# Side-chain changes in a nanobody designed against BtrV

The starting design was a 125-residue nanobody (VHH) modelled with all three binding loops (CDRs) against a largely helical surface of BtrV, a putative anti-sigma factor antagonist from Bordetella bronchiseptica. All structures and outcomes here were computed, and none was checked by experiment.

Target sequence: MKLTMDKIDGMLIACLQGVVNSANAEQLEAELAAQVDKGERRVVLDLGRLDYISSAGLRVVLLVAKQLRQVQGELVLCELKPHVREVFEISGFLSIFPVANSREAAAAAFKTALPR

Starting design: EVQLVESGGGLVQPGGSLRLSCAASGFTFEYYFMSWVRQAPGKGLEWIGRIILEEFTTYNPSLKSLVTISRDNSKNTLYLQMNSLRAEDTATYYCARIVFVRSGGYYIQLVMDYWGQGTTVTVSS

Here is the predicted structure of the unmutated complex.
């Protein structure tokens, strides 16, 4: 699993690549949680290079989203491949979390939230 | 080895309440979706619901007013709270671990790969 981060216009773009499973879920959680602890509040998780995600990985997404909500932040997912989208859909995540087709659409989703 | 052991079943009067437990071992419990399923005598399996995190649950719509699923990851234990029990709730209740399985090419299914032995609930006057 590879996680790269970039900051654009006050958003953290976290790009997740490869496979997320029980062997690396703890590391992924620690890396994302550290960004929220440092003050990141508008986080986009780009899944466009993600080949697989297990229930352990989905748990991490839920925990990070919850952590952000507790500090009035938000997590937006984007670039879900069809089979990854199906994992999120059958798990019920698509009804819970914002999902955008692209990084640009994710940025627009933050701008449509009420200011202040 | 993966083990799931249900307990807390028994005889209860109509209108009563009961909490079932499922003790998990042999795997990292908090990493898995967990499910409750029941089977009434002579009937097929009926899915009750599943839980991801302590606060993220999905229920069979026909049962959601009667049941609450919870988990305590620090104790590796899954719970099923049942209220306002009726005679038709008489069944063997199973807990199960859920995994994702790719099937038929790119299809993804939720599959219950390990089951407990079940605990029997009888609702009778």
């Amino acid at each position: 699993m590879k996680l790269t981060m970039d900051k654009i216009d006050g958003m953290l773009i976290a790009c997740l690549q490869g496979v997320v499973n029980s062997a690396n879920a703890e590391q992924l959680e620690a890396e994302l949680a550290a960004q929220v602890d440092k003050g990141e509040r508008r986080v986009v998780l780009d899944l466009g290079r993600l080949d697989y995600i297990s229930s352990a990985g989905l748990r991490v997404v839920l925990l990070v989203a919850k952590q952000l909500r507790q500090v009035q932040g938000e997590l937006v997912l984007c670039e879900l491949k069809p089979h990854v989208r199906e994992v999120f859909e059958i798990s019920g995540f698509l009804s819970i979390f914002p999902v955008a087709n692209s990084r640009e659409a994710a940025a627009a989703a933050f701008k449509t939230a009420l200011p202040r | 080895e993966v083990q799931l052991v249900e307990s807390g079943g028994g005889l209860v009067q109509p209108g009563g309440s009961l909490r079932l437990s499922c003790a998990a071992s042999g795997f990292t419990f908090e990493y898995y979706f967990m499910s409750w399923v029941r089977q009434a005598p002579g009937k097929g399996l009926e899915w009750i619901g599943r839980i991801i995190l302590e606060e993220f649950t999905t229920y069979n719509p026909s049962l959601k007013s009667l049941v609450t699923i919870s988990r305590d990851n620090s104790k590796n234990t899954l719970y099923l709270q049942m209220n306002s029990l009726r005679a038709e709730d008489t069944a063997t209740y199973y807990c199960a671990r859920i995994v994702f399985v790719r099937s038929g090419g790119y299809y993804i299914q939720l599959v219950m790969d390990y089951w407990g032995q079940g605990t029997t609930v009888t609702v009778s006057s």

Numbering is sequential along each chain and follows no antibody scheme. Residues belong to the nanobody unless identified as the target's.

CDR1 lay against target Ser55, Ala56 and Arg59. CDR2 covered target Leu62, Phe93 and Ile96, while CDR3 reached target Leu58, Glu86, Val87 and Ile90. Each step applied script-chosen changes to the template, meaning the best design up to that point.

## 1. I108R

Ile108 in CDR3 rested against target Glu86 and Val87. The I108R variant's predicted affinity was far lower than the template's. No reliable pose emerged, but a long, charged side chain probably suited the nonpolar contact with target Val87 poorly.

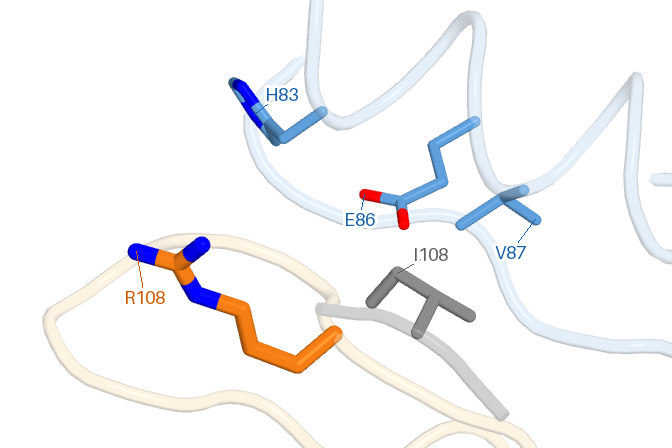
I108R near target His83, Glu86 and Val87, with the old side chain gray, the new one orange and target residues blue. Each close-up shows one of several predicted models, with close polar atoms joined by dashes; the discussion ignores those that don't recur across predictions.

## 2. F100Y

Phe100 in CDR3 touched target Ser54, Ser55, Leu58 and Val87. Benchmarked against the template, F100Y ranked far lower for predicted binding. The variant could not be placed confidently; burying a hydroxyl in this partly hydrophobic site may have been costly.

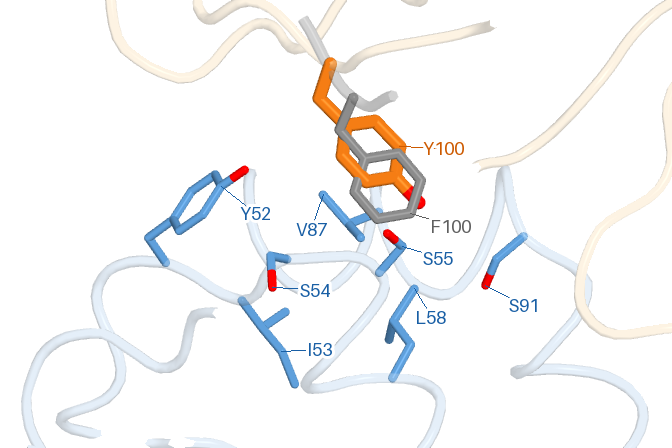
F100Y among target Ser54, Ser55, Leu58 and Val87.

## 3. I52L/L53P/R102K

In CDR2, Ile52 contacted target Phe93, and Leu53 met target Arg59 and Leu62; Arg102 in CDR3 grazed target His83. The computed effect of I52L/L53P/R102K was a large reduction in binding. The pose was uncertain. Proline may have distorted CDR2, although its effect was not isolated.

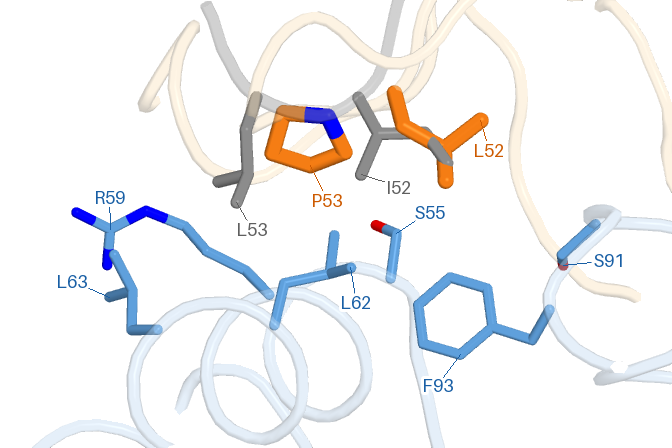
L53P and I52L near target Arg59, Leu62 and Phe93.

## 4. I52L/Y107K/I108P

Ile52 touched target Phe93, while in CDR3 Tyr107 brushed target Glu86 and Ile108 met target Glu86 and Val87. The predictions made I52L/Y107K/I108P a winner by a wide margin, and it became the template.

Leu52 now lay against target Leu58, Arg59 and Leu62, Lys107 contacted target Glu86, and Pro108 extended its position's contacts to target Ile90. Phe56 also gained target Gly92 and Phe93, and Phe100 gained target Ile90. Fuller hydrophobic packing and a positive charge beside a glutamate plausibly helped, but no single change could be credited.

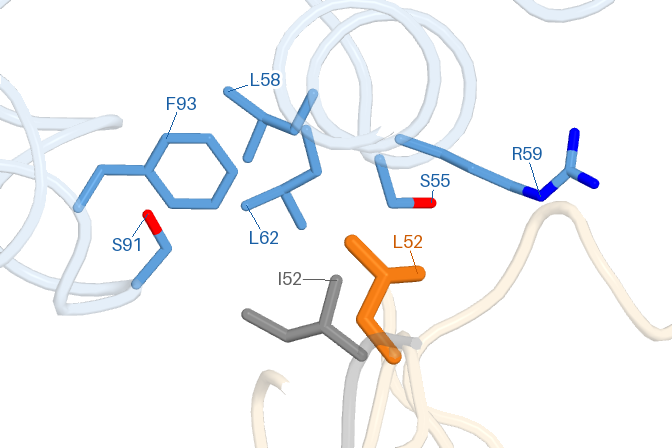
I52L near target Leu58, Arg59, Leu62 and Phe93.

## 5. E30D

Glu30 in CDR1 held target Arg59 through packing, a salt bridge and a backbone hydrogen bond. With E30D introduced, predicted affinity held roughly steady, and the template was retained. The shorter Asp30 lost the hydrogen bond but kept the salt bridge, suggesting that charge mattered more than length.

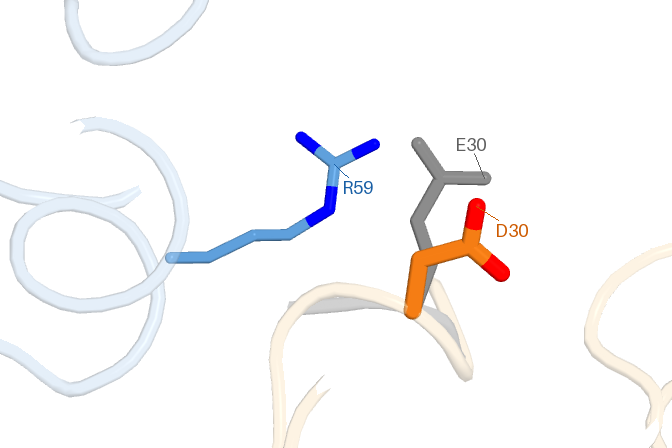
E30D beside target Arg59.

## 6. Y106V

Tyr106 in CDR3 had no persistent contact with the target. Y106V was predicted to strengthen binding slightly and was carried forward. Val106 made no lasting contact either, so the interface did not explain the gain.

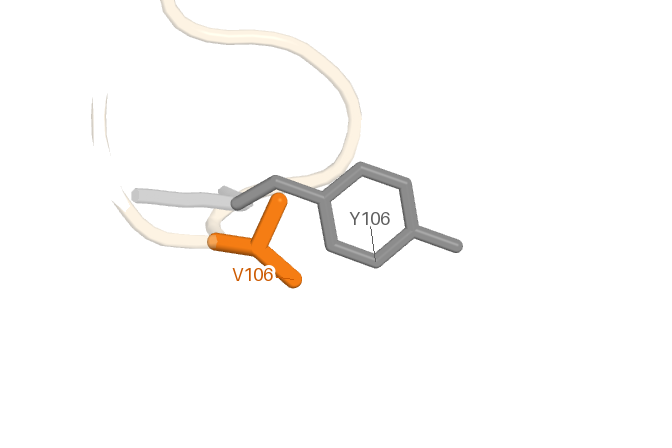
Y106V, with no target residue near enough to be drawn.

## 7. L53F/F56S/R102I

Leu53 touched target Leu62 and Leu63, and Phe56 in CDR2 spanned target Leu62, Ser91, Gly92, Phe93 and Ile96. Arg102 hydrogen-bonded to the backbone of target His83 and paired with target Glu86. The L53F/F56S/R102I variant's modelled affinity was lower than the template's.

The pose shifted: Phe53 met target Leu58, Arg59, Leu62 and Phe93, Ile102 touched target Tyr52, and Ser56 made no stable contact. Losing the aromatic cover and the salt bridge could both have contributed.

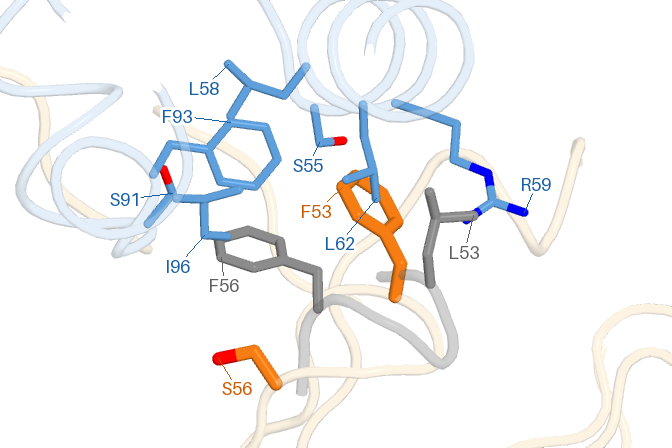
L53F and F56S near target Leu58, Leu62, Phe93 and Ile96.

## 8. F100Y/K107Y/P108I

Phe100 contacted target Ser55, Leu58, Val87, Ile90 and Ser91; Lys107 met target Glu86; and Pro108 touched target Glu86, Val87 and Ile90. Against the template, F100Y/K107Y/P108I ranked far lower for computed binding.

Tyr100 hydrogen-bonded to target Ser91, but Tyr107 only skimmed target Glu86, and Ile108 missed target Ile90. Step 2 made Tyr100 a likely contributor despite its new bond, though the two reversions may have shared the cost.

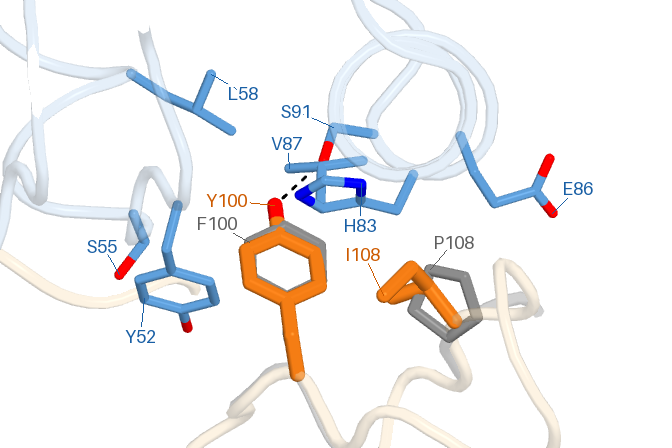
F100Y and P108I near target Leu58, Glu86, Val87 and Ser91.

## 9. Y31D

Tyr31 in CDR1 leaned on target Ser22 and Ala56, with backbone hydrogen bonds to target Ser55 and Ala56. The predicted effect of Y31D was a reduction in binding.

Asp31 kept those bonds, adding a hydrogen bond to target Ser22 and a salt bridge to target Arg59, while Arg102 lost its bridge to target Glu86. The new polar contacts apparently did not make up for the ring.

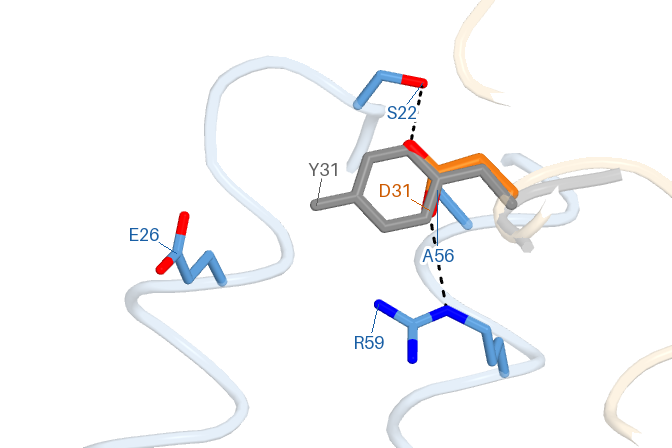
Y31D near target Ser22, Glu26, Ala56 and Arg59.

## 10. T58N

Thr58 in CDR2 made no consistent target contact. The calculations marked T58N as about neutral for binding, and it was not adopted. Asn58 only grazed target Ser91, so the exchange was probably too peripheral to matter.

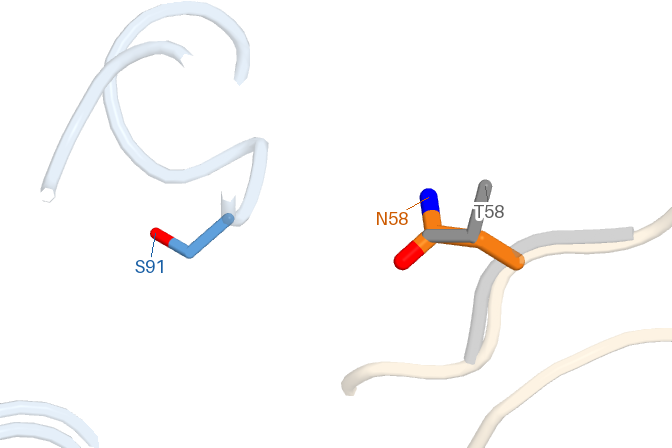
T58N beside target Ser91.

## 11. L110P

Leu110 in CDR3 rested on target Ile90. With L110P introduced, predicted affinity fell. Pro110 still touched that residue, but Glu30 lost its salt bridge and hydrogen bond to target Arg59. Proline's shorter reach or constrained backbone may have altered how the nanobody sat.

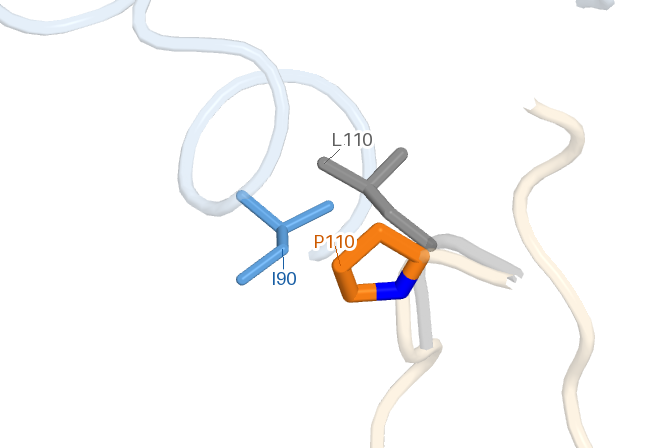
L110P beside target Ile90.

## 12. P108V

Pro108 lay against target Glu86, Val87 and Ile90. P108V was predicted to strengthen binding slightly and entered the template. Val108 gave up target Ile90 but kept the other two contacts and added a backbone hydrogen bond to target Glu86. Restoring the backbone NH that proline lacks may have allowed this bond.

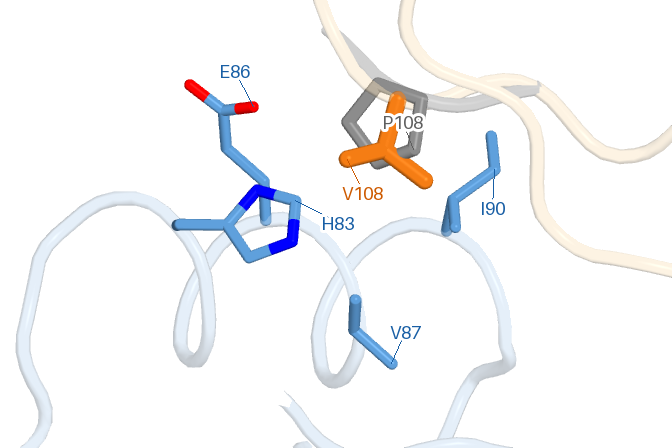
P108V near target His83, Glu86, Val87 and Ile90.

## 13. L110A

This step trimmed Leu110, which contacted target Ile90, to alanine. The variant's expected affinity was lower than the template's. Ala110 retained the contact, but Phe100 lost target Ser54 and Ser55. Together with step 11, this suggested that leucine's bulk helped seat CDR3.

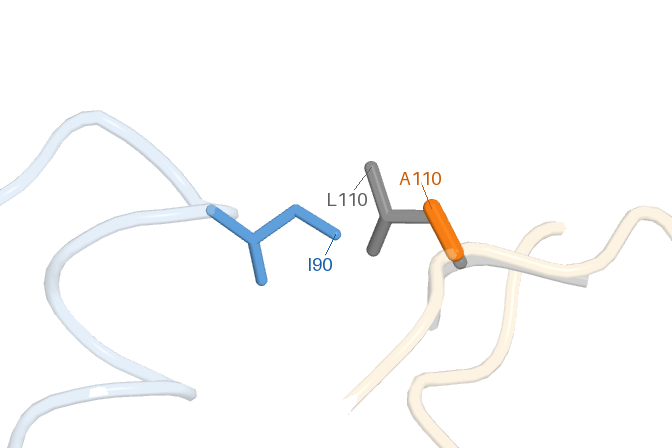
L110A beside target Ile90.

## 14. F33M/R50D/F56W

Phe33 in CDR1 touched target Ser55, Leu58 and Ser91. In CDR2, Arg50 hydrogen-bonded to the backbone of target Ile90 and Ser91, and Phe56 covered target Leu62, Gly92, Phe93 and Ile96. Benchmarked against the template, F33M/R50D/F56W ranked far lower for predicted binding.

Met33 met target Ser91 and Phe93, Trp56 kept most of the old contacts, and Asp50 disengaged. A carboxylate cannot donate hydrogen bonds to backbone carbonyls, which offered one possible cause among the three changes.

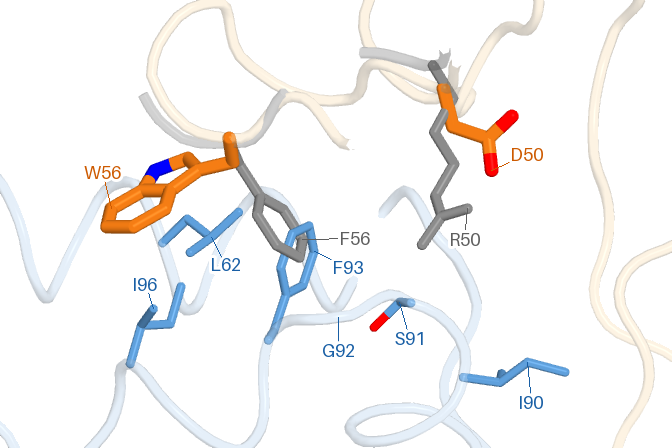
F56W and R50D near target Leu62, Ile90, Ser91 and Phe93.

## 15. Y31K/Y32L/L52N

Tyr31 engaged target Ser22, Ser55 and Ala56, its neighbor Tyr32 brushed target Ser55, and Leu52 touched target Leu58 and Arg59. The modelled effect of Y31K/Y32L/L52N was a large reduction in binding. No dependable pose was found. Removing two rings while making a nonpolar contact polar may have sacrificed too much packing.

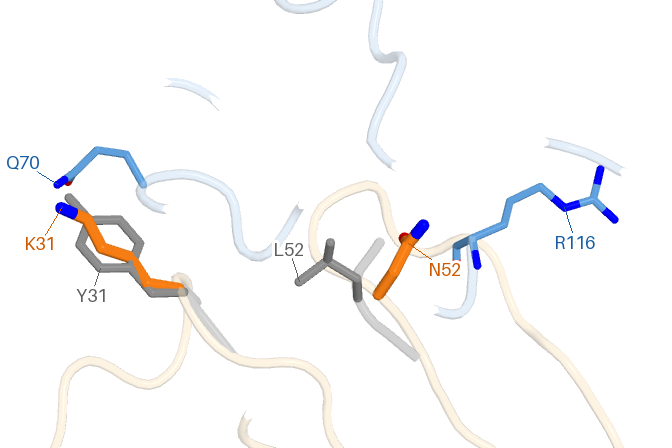
Y31K and L52N, with the template overlaid on the variant's pose and target Gln70 and Arg116 drawn.

## 16. L52T/L53M/F56E

Together, Leu52, Leu53 and Phe56 covered target Leu58, Arg59, Leu62, Leu63, Gly92, Phe93 and Ile96. The predictions made L52T/L53M/F56E a loser for binding by a wide margin.

Thr52 touched target Phe93, Met53 reached target Ser55, Arg59, Leu62 and Phe93, and Glu56 found no steady partner. Two polar replacements probably matched this mostly hydrophobic patch poorly.

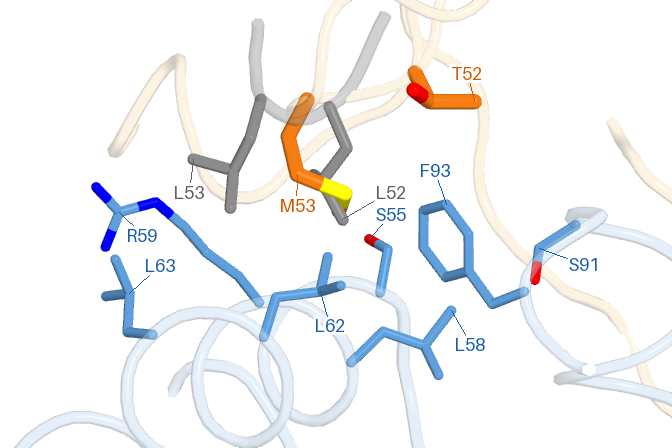
L53M and L52T near target Leu58, Arg59, Leu62 and Phe93.

## 17. Y31D/I98V/V108P

Tyr31 engaged target Ser22, Ser55 and Ala56, Ile98 in CDR3 had no stable contact, and Val108 met target Glu86 and Val87. With Y31D/I98V/V108P introduced, computed affinity fell sharply.

Asp31 lost target Ser22, Val98 remained unengaged, and Pro108 exchanged the hydrogen bond to target Glu86 for contact with target Ile90. Steps 9 and 12 suggested costs from Asp31 and Pro108; the share of Val98 was unknown.

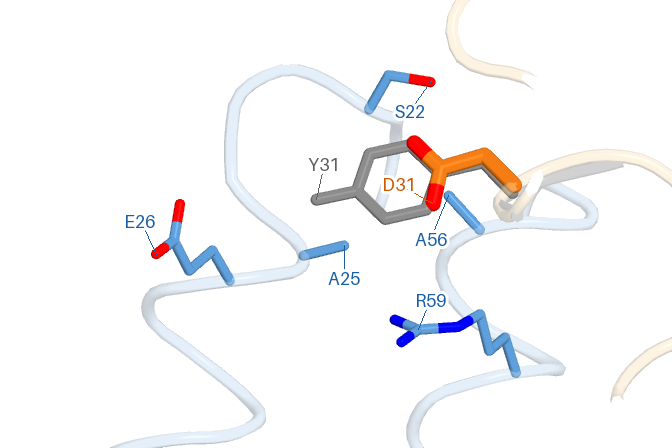
Y31D near target Ser22, Ala25, Ala56 and Arg59.

## 18. F100W

Phe100 sat among target Ser54, Ser55, Leu58, Val87, Ile90 and Ser91. F100W was predicted to weaken binding. Trp100 hydrogen-bonded to the backbone of target Ile53 but lost target Ile90 and Ser91. As with tyrosine, a larger, more polar side chain seemed to fit less well.

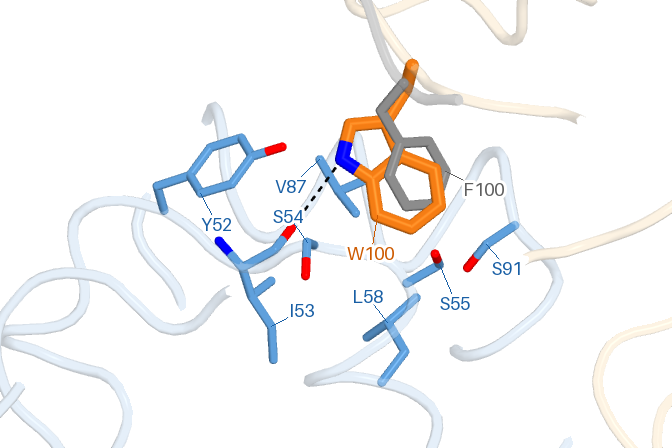
F100W among target Ile53, Ser55, Leu58, Val87 and Ser91.

## 19. E30R

Glu30 formed a salt bridge with target Arg59. The E30R variant's predicted affinity was lower than the template's. Arg30 preserved the packing and backbone hydrogen bond but brought two positive charges together. Since aspartate had been tolerated, charge reversal was the likely cause.

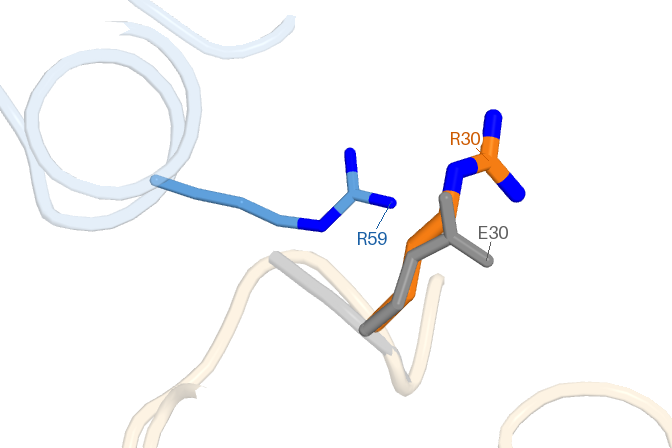
E30R beside target Arg59.

## The final design and the target's preferences

The best design came from step 12 and differed from the start by I52L/Y106V/Y107K/I108V. It ranked far above the start for predicted binding, with a confidently modelled interface.

Final design: EVQLVESGGGLVQPGGSLRLSCAASGFTFEYYFMSWVRQAPGKGLEWIGRILLEEFTTYNPSLKSLVTISRDNSKNTLYLQMNSLRAEDTATYYCARIVFVRSGGVKVQLVMDYWGQGTTVTVSS

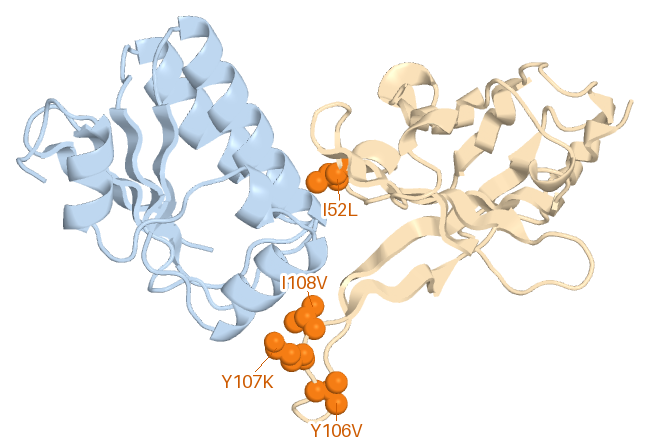
The final complex, with the target pale blue, the nanobody pale orange and side chains differing from the start as orange spheres.

The predictions favored hydrophobic cover over the target's helices. Phe100, against target Leu58, Val87 and Ile90, was preferred to tyrosine or tryptophan, and Leu110 to alanine or proline. Position 108 favored a compact nonpolar residue, with valine slightly ahead of proline. Phe33, Leu52, Leu53 and Phe56 completed the cover, although they were only varied in combinations.

Around this core, the models favored an acid at position 30 facing target Arg59, and tyrosine at 31 against target Ser22 and Ala56. With less certainty, they supported Arg50 bonding to the target backbone and Lys107 beside target Glu86. They argued against arginine at 30 or 108, against combinations placing polar residues at 52 or 56 or proline at 53, and against trading a well-fitted ring for an extra hydrogen bond.